# Mutations in a minibinder against a GreA/GreB N-terminal domain-containing protein

The target was transcription elongation factor GreA/GreB N-terminal domain-containing protein.

Target sequence: MEEIRELTTLLESGIEEYEEQQKILQSERLKYIRLSMTDGFGKEEGDSKDSWLLHLKQLEDSLEVRVRALKRAVVELAESFKKVETEQ

Starting binder sequence: MSMLELVRIIKDLLEQILEPLEELDERYAEEESIVMYLVRKNIKIVKKAIKELKKVEKKLEEEEARRARQ

Here is the predicted structure of the unmutated complex.
């Protein structure tokens, strides 16, 4: 069952990397909002640049709940595997 | 809750995470900003994790089937 230990490590590492990238994404979204408030930037195509910001915000919101649930499930998997290992 | 059930829950959560990421990537496929670079990197991470979860799921299913057969 070495595969489950490797899977748990992969998931934990991937979650940490994802969370670091989310901090960068949030920083970029705030920078974009700041630029759009200054001038000239919001004139493009008449398309709502708010659509792009809205998609980023919706992405952040939809993922936050699922990532939290994912972290809990990964902990439970690791604990379940450790219990099986220690019993033999 | 069994390890198989946990693996399935984790896989389903990752697929739910992948869906909005792929939608954003498709919508901005020609965008080469740092934002889209990070989105595409996250997609790769999630896809790799789903692939490994499917392998573990299959092994756990075969193990349960073997025990039931006795």
């Amino acid at each position: 069952m070495e595969e489950i230990r490797e899977l748990t490590t992969l998931l934990e590492s991937g979650i940490e990397e994802y969370e670091e990238q989310q901090k960068i994404l949030q920083s970029e979204r705030l920078k974009y909002i700041r630029l759009s408030m200054t001038d000239g930037f919001g004139k493009e195509e008449g398309d709502s640049k708010d659509s792009w910001l809205l998609h980023l915000k919706q992405l952040e919101d939809s993922l936050e709940v699922r990532v939290r649930a994912l972290k809990r499930a990964v902990v439970e998997l690791a604990e379940s595997f450790k219990k099986v290992e220690t019993e033999q | 809750m069994s390890m198989l059930e946990l693996v399935r829950i984790i896989k389903d959560l990752l697929e739910q995470i992948l869906e909005p990421l792929e939608e954003l990537d498709e919508r901005y496929a020609e965008e080469e900003s740092i934002v889209m670079y990070l989105v595409r990197k996250n997609i790769k991470i999630v896809k790799k994790a789903i692939k490994e979860l499917k392998k573990v799921e299959k092994k756990l299913e075969e193990e349960e089937a073997r025990r039931a057969r006795q």

Nothing was measured in the laboratory; all structures and effects on binding were predicted by computation.

1. The first candidate carried V35Y in the binder's second helix and ranked about the same as the starting design. Valine had rested against target L25, E28 and W52. Tyrosine kept these neighbours, reached target L56 and formed a hydrogen bond to the backbone of target R29. The site evidently had room for a ring, but the extra contacts brought no advantage, and the starting design remained the incumbent.

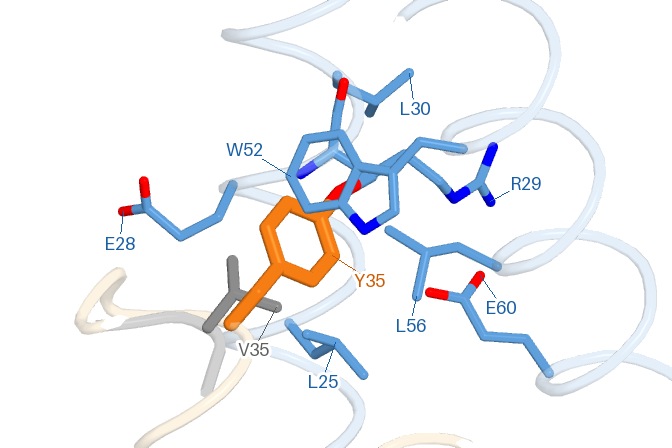
V35Y is shown with the old side chain in gray, the new one in orange and target residues, including L25, E28, R29, W52 and L56, in blue. Only one of the repeated predictions is pictured each time, with dashes for its possible hydrogen bonds; the discussion ignores those that don't recur across predictions.

2. With L13K and I17W in the first helix, computed binding went down sharply. Binder L13 had lain against target R66, A69 and L70, and binder I17 against target L63 and R66. The candidate could not be placed reliably on the target. A charge on this largely nonpolar surface or crowding by the indole could have been responsible, but the two were not separated.

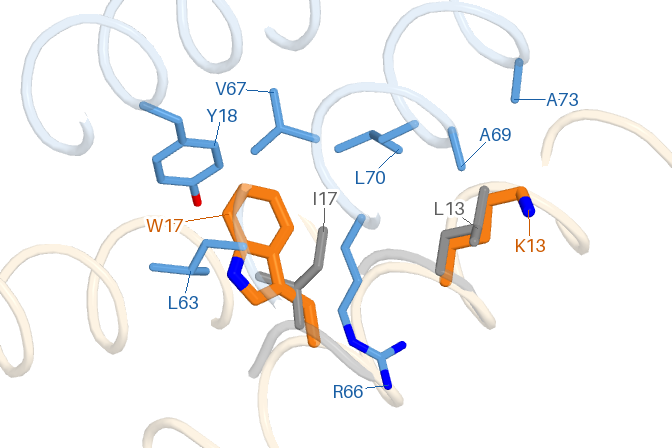
L13K and I17W are shown with target L63, R66, A69 and L70.

3. I45F, in the second helix, gave a far better predicted binder. Isoleucine had leaned on target E17, whereas phenylalanine lay against target L10, L11 and G14. Glycine has no side chain and can leave a hollow on a helix surface, so the ring probably filled a recess edged by leucines. The gain came despite lost contacts elsewhere, including that between binder L38 and target L25. This candidate became the incumbent, and F45 was carried forward.

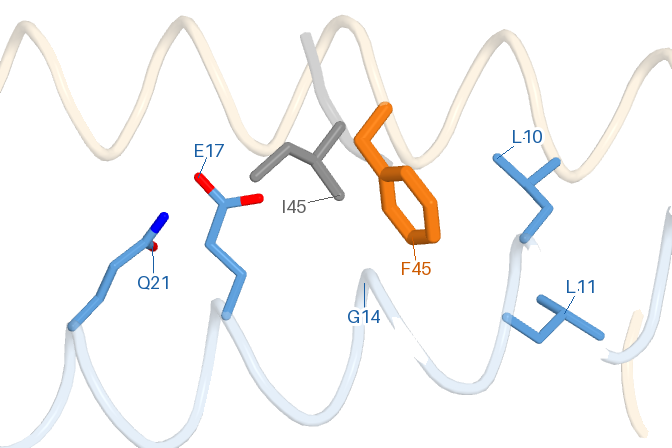
I45F is shown with target L10, L11, G14 and E17.

4. The first-helix mutation L13F ranked far worse than the new incumbent. Leucine and phenylalanine both touched target A69 and L70, so the contacts did not explain the drop. One possibility is that a rigid, flat ring fitted this surface less well than a branched aliphatic chain.

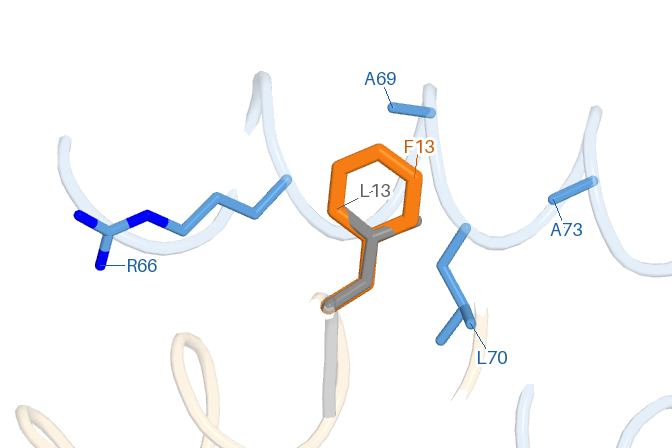
L13F is shown with target R66, A69, L70 and A73.

5. Pairing K41R with N42Q in the second helix left computed binding essentially unchanged. Arginine preserved lysine's salt bridge to target E17. Glutamine preserved asparagine's hydrogen bond to target Q21 and added packing against that residue and target Y18, while binder P20 lost contact with target S62. Each mutation conserved the charge or amide it replaced, which may explain the tie. Neither was kept.

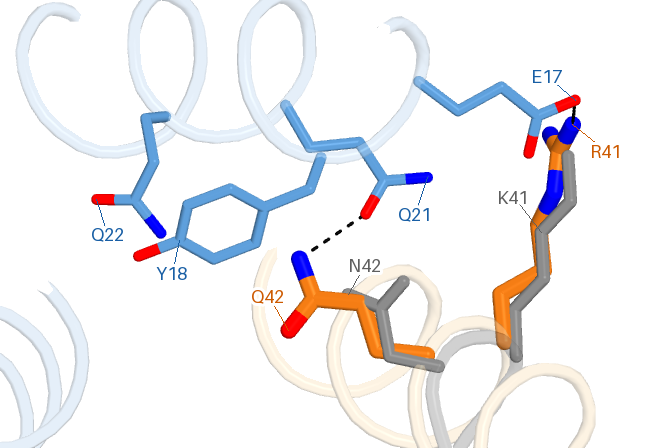
K41R and N42Q are shown with target E17, Y18 and Q21.

6. A candidate with F45L and L53Y, both in the second helix, was a far poorer predicted binder. In the incumbent, F45 covered target L10, L11 and G14, and binder L53 touched target L7. No dependable bound structure emerged for the candidate. Leucine may have underfilled the space beside the glycine, although the tyrosine could also have contributed.

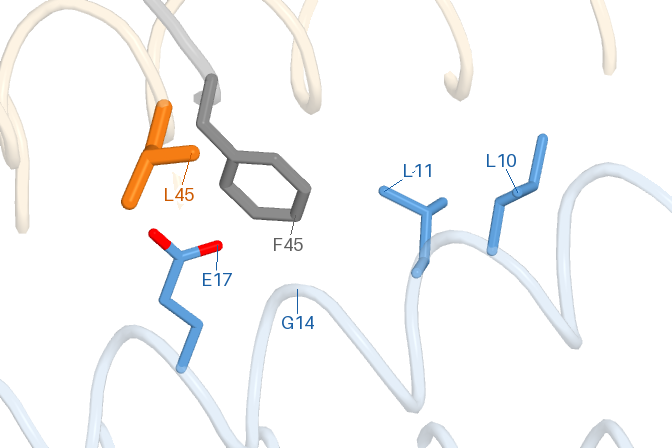
F45L is shown with target L10, L11, G14 and E17.

7. Computed binding went down with L6D, near the start of the first helix. Leucine had contacted target E76 and L77. Aspartate retained both and added a hydrogen bond to target S80, but it put a negative charge beside a glutamate and a nonpolar leucine. Repulsion and the cost of stripping water from the carboxylate probably outweighed the new bond.

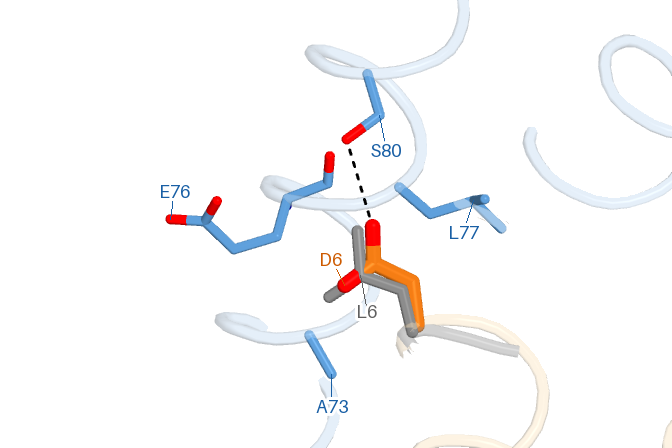
L6D is shown with target E76, L77 and S80.

8. R27E, at the end of the first helix, ranked level with the incumbent and was not retained. Arginine had touched target H55 and formed a hydrogen bond to it; glutamate kept the contact without the bond. Tolerance of a charge reversal suggested that neither the positive charge nor this hydrogen bond contributed much.

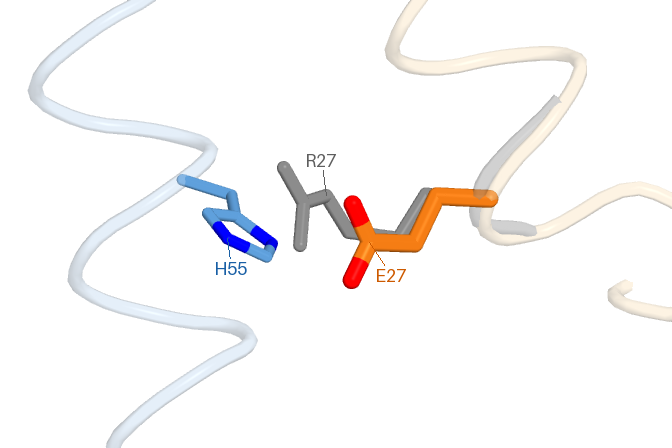
R27E is shown with target H55.

9. L53W, in the second helix, made no appreciable difference to computed binding. Leucine had touched target L7, and tryptophan extended further to target T8, L11 and L77. However, binder V7 and I10 lost their contacts with target L77, and binder E52 came close to the like-charged target E3. The gains and losses may have cancelled, and the incumbent stayed.

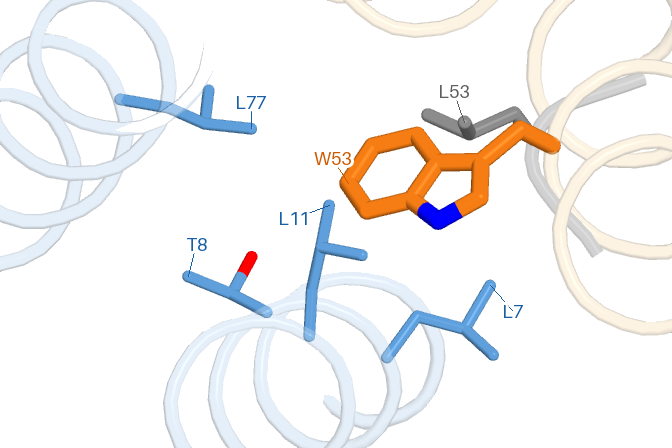
L53W is shown with target L7, T8, L11 and L77.

10. The second-helix pair F45I and K48I ranked far worse. Isoleucine at position 45 gave up the ring's contacts with target L10, L11 and G14 and only grazed target E17 and Q21. Position 48 made no lasting contact as either lysine or isoleucine. Because F45I reversed the single mutation of candidate 3, loss of the ring was the likely cause.

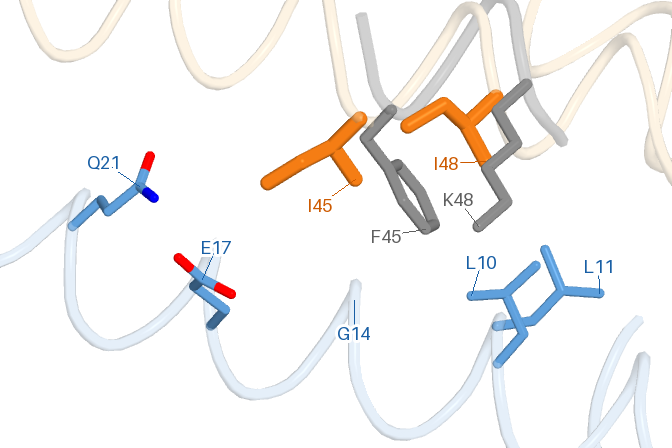
F45I and K48I are shown with target L10, L11, G14, E17 and Q21.

11. With V35P, early in the second helix, computed binding held steady. Proline kept valine's contacts with target L25, E28 and W52 and added target L53. Nearby, binder E31 met target W52, while binder I34 left target E28. Proline usually disrupts helices, but it is easier to accommodate near their beginnings, which may have applied here. The mutation was not carried forward.

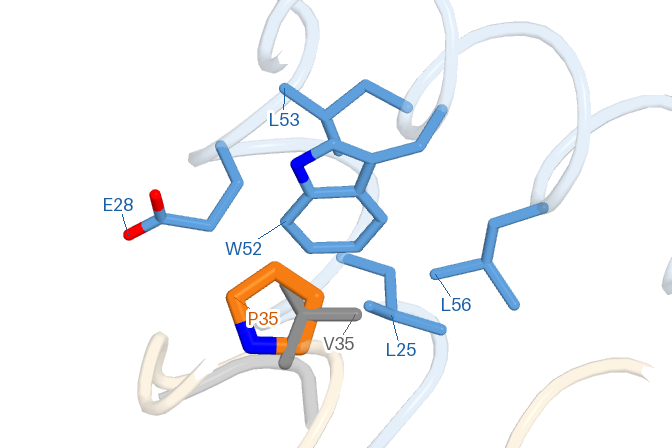
V35P is shown with target L25, E28, W52 and L53.

12. Combining I10L in the first helix with A49W in the second produced a much poorer predicted binder. Position 10 still touched target L70, A73, V74 and L77 but lost target L11. Alanine at position 49 had only brushed the target, whereas tryptophan lay on target L10, L11 and G14, the patch used by binder F45, which lost target L10. The rings may have competed for space, although the altered branching at position 10 could also have mattered.

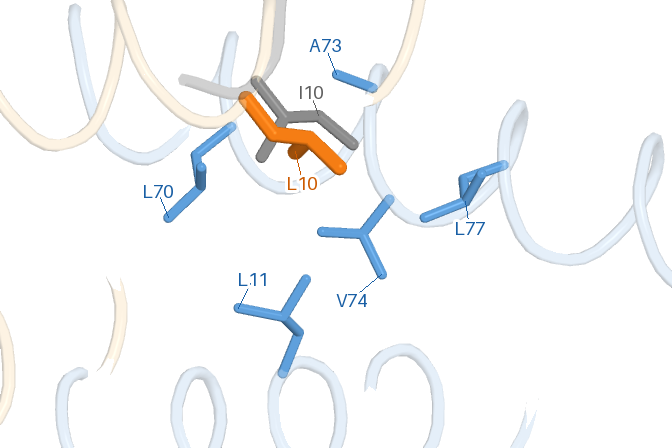
I10L is shown with target L11, L70, A73, V74 and L77.

13. N42S, in the second helix, ranked worse. Serine formed a hydrogen bond to target Q21 just as asparagine had, but binder F45, a turn away, lost contact with target L11. Since glutamine had been tolerated in candidate 5, a longer amide side chain may have supported the local packing in a way that a short hydroxyl one could not.

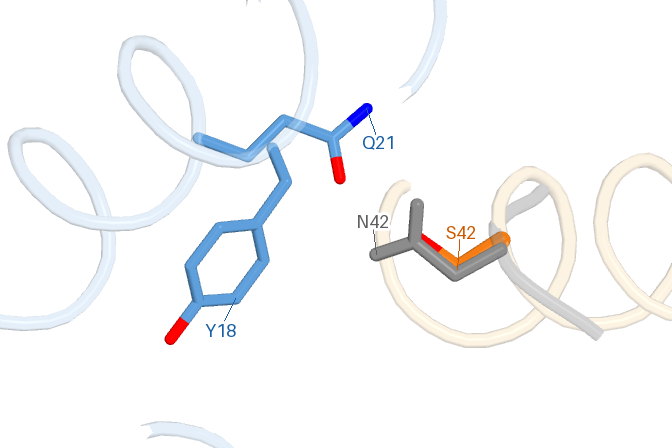
N42S is shown with target Y18 and Q21.

14. The candidate bearing K48R in the second helix was neither a better nor a poorer predicted binder. Lysine had no persistent partner on the target, and arginine only skimmed target L10. The result was consistent with a conservative exchange at the edge of the interface, and lysine stayed.

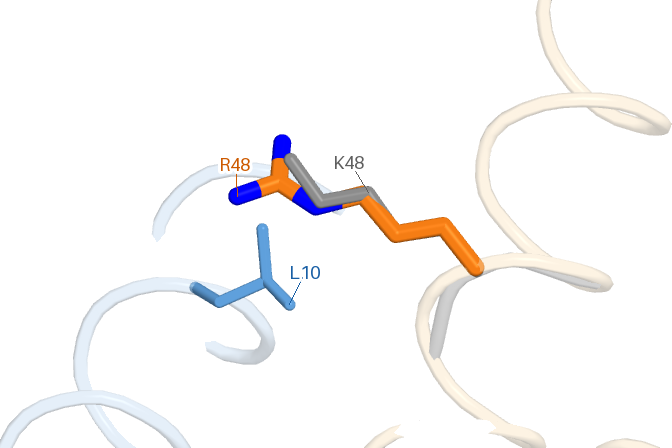
K48R is shown with target L10.

15. Computed binding went down steeply with I34L and A49G in the second helix. Leucine kept isoleucine's contact with target E28 and added target I24. Alanine had lightly touched target L7, L10 and L11, but glycine grazed only L10, and binder F45 lost its own contact with that residue. Glycine tends to destabilize helices and may have loosened this region, though neither mutation was tested alone.

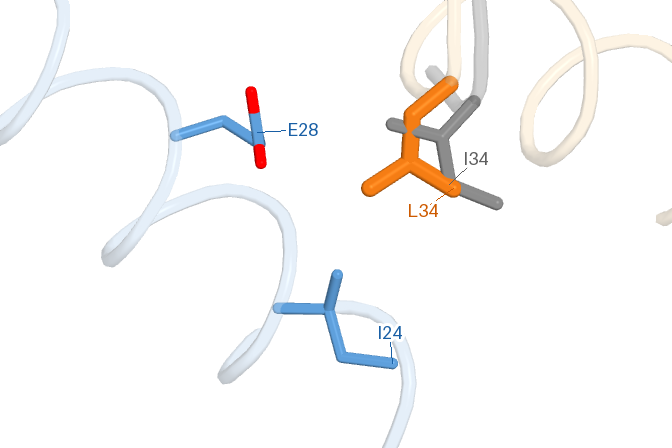
I34L is shown with target I24 and E28.

16. M3F and R27D, at opposite ends of the first helix, made a poorer predicted binder. Phenylalanine kept methionine's contacts with target I4, L77, S80, F81 and V84 and added target M1, while binder V7 lost target L77. Aspartate lost arginine's hydrogen bond to target H55 and scarcely reached it. That bond had been dispensable in candidate 8, so aspartate's low helix propensity or an awkward fit of the ring seemed likelier explanations.

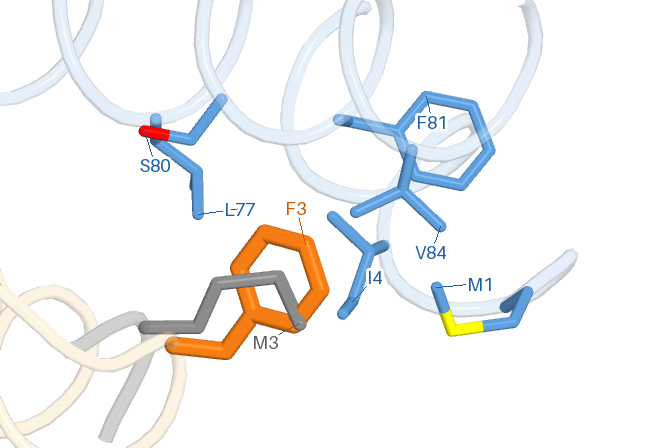
M3F is shown with target M1, I4, L77, S80, F81 and V84.

17. I10R in the first helix, together with L38F in the second, ranked far worse. Binder I10 had been nestled among target L11, L70, A73, V74 and L77, and binder L38 had touched target Q21 and I24. The modelled complex was too uncertain to supply new contacts. Burying a charge in so nonpolar a cluster was a plausible cause, but an effect of L38F could not be excluded.

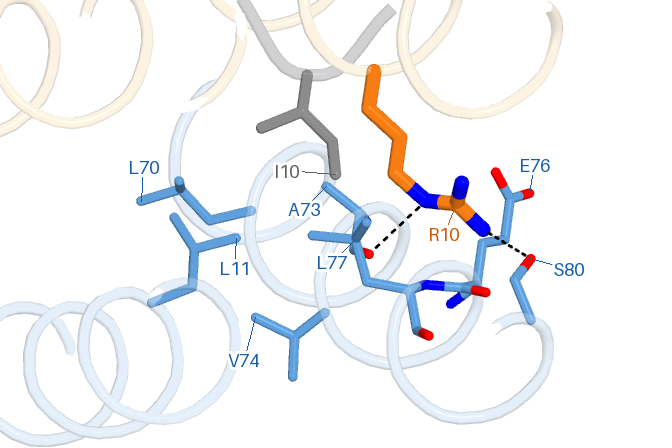
I10R is shown with target L11, L70, A73, V74 and L77.

18. When M3I in the first helix was paired with Y28N in the connecting loop, computed binding went down. Isoleucine kept target L77, S80 and F81 but lacked methionine's contacts with target I4 and V84. Tyrosine had rested against target W52 and H55, with a hydrogen bond to the histidine; asparagine offered only a hydrogen bond to the tryptophan. Both positions lost packing, and either could have accounted for the decline.

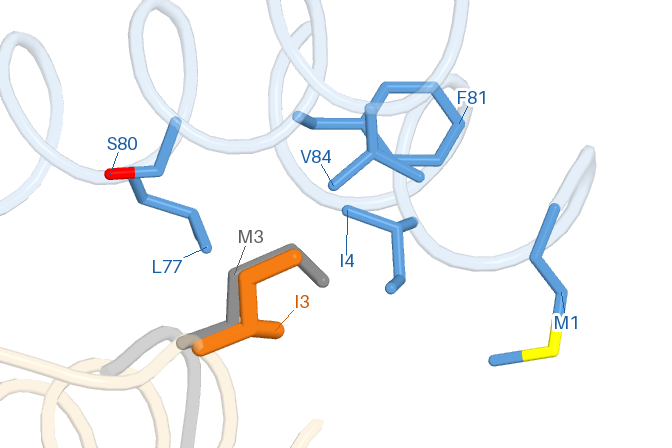
M3I is shown with target I4, L77, S80, F81 and V84.

19. With L24F in the first helix and E52L in the second, computed binding went up. Leucine at position 24 had touched only target H55, whereas phenylalanine also reached target L56 and L59. Glutamate at position 52 had made glancing contact with target L7 and L10, whereas leucine settled against target E6 and L7. Both mutations plausibly buried more nonpolar surface, and E52L also removed a negative charge near an acidic stretch of the target. Their contributions were not separated, and both passed into the new incumbent.

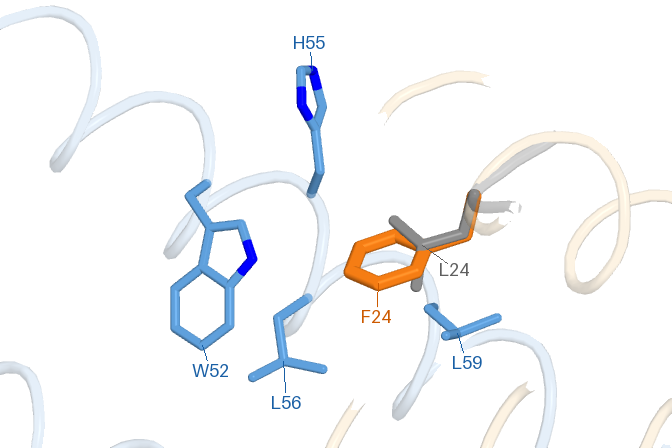
L24F is shown with target W52, H55, L56 and L59.

Candidate 19 was the best design overall. It carried L24F, I45F and E52L, ranked far better than the starting design and had a confidently predicted interface.

Final binder sequence: MSMLELVRIIKDLLEQILEPLEEFDERYAEEESIVMYLVRKNIKFVKKAIKLLKKVEKKLEEEEARRARQ

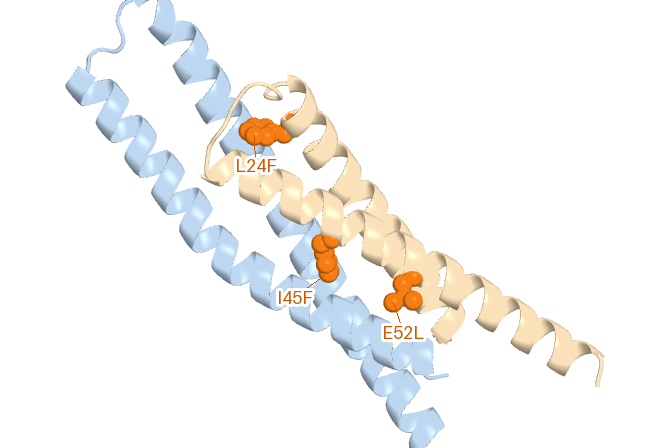
The final complex is shown with the target in pale blue, the binder in pale orange and the side chains that differ from the start as orange spheres.

Against this target, the predictions favored a pair of helices presenting closely fitted nonpolar side chains. The clearest preference was for phenylalanine at binder position 45, over target L10, L11 and G14. Phenylalanine at 24 and leucine at 52 were favored as a pair. Single mutations supported keeping leucine at 6 beside target E76 and L77, leucine at 13 beside target A69 and L70, and an amide at 42 facing target Q21. Paired mutations suggested, less firmly, keeping methionine at 3, isoleucine at 10 and 17, tyrosine at 28 and alanine at 49. Binder positions 27, 35, 41, 48 and 53 each accepted some substitution without benefit, with the salt bridge from 41 to target E17 preserved.

The predictions disfavored charges on the binder's nonpolar face, as seen alone at position 6 and in combinations at 10 and 13. They also disfavored phenylalanine at 13, serine at 42, removal of the ring at 45, and pairs that put tryptophan or glycine at 49. Added contacts were not enough in themselves: computed binding went up where nonpolar side chains reached the target's leucines while most of the existing interface stayed in place.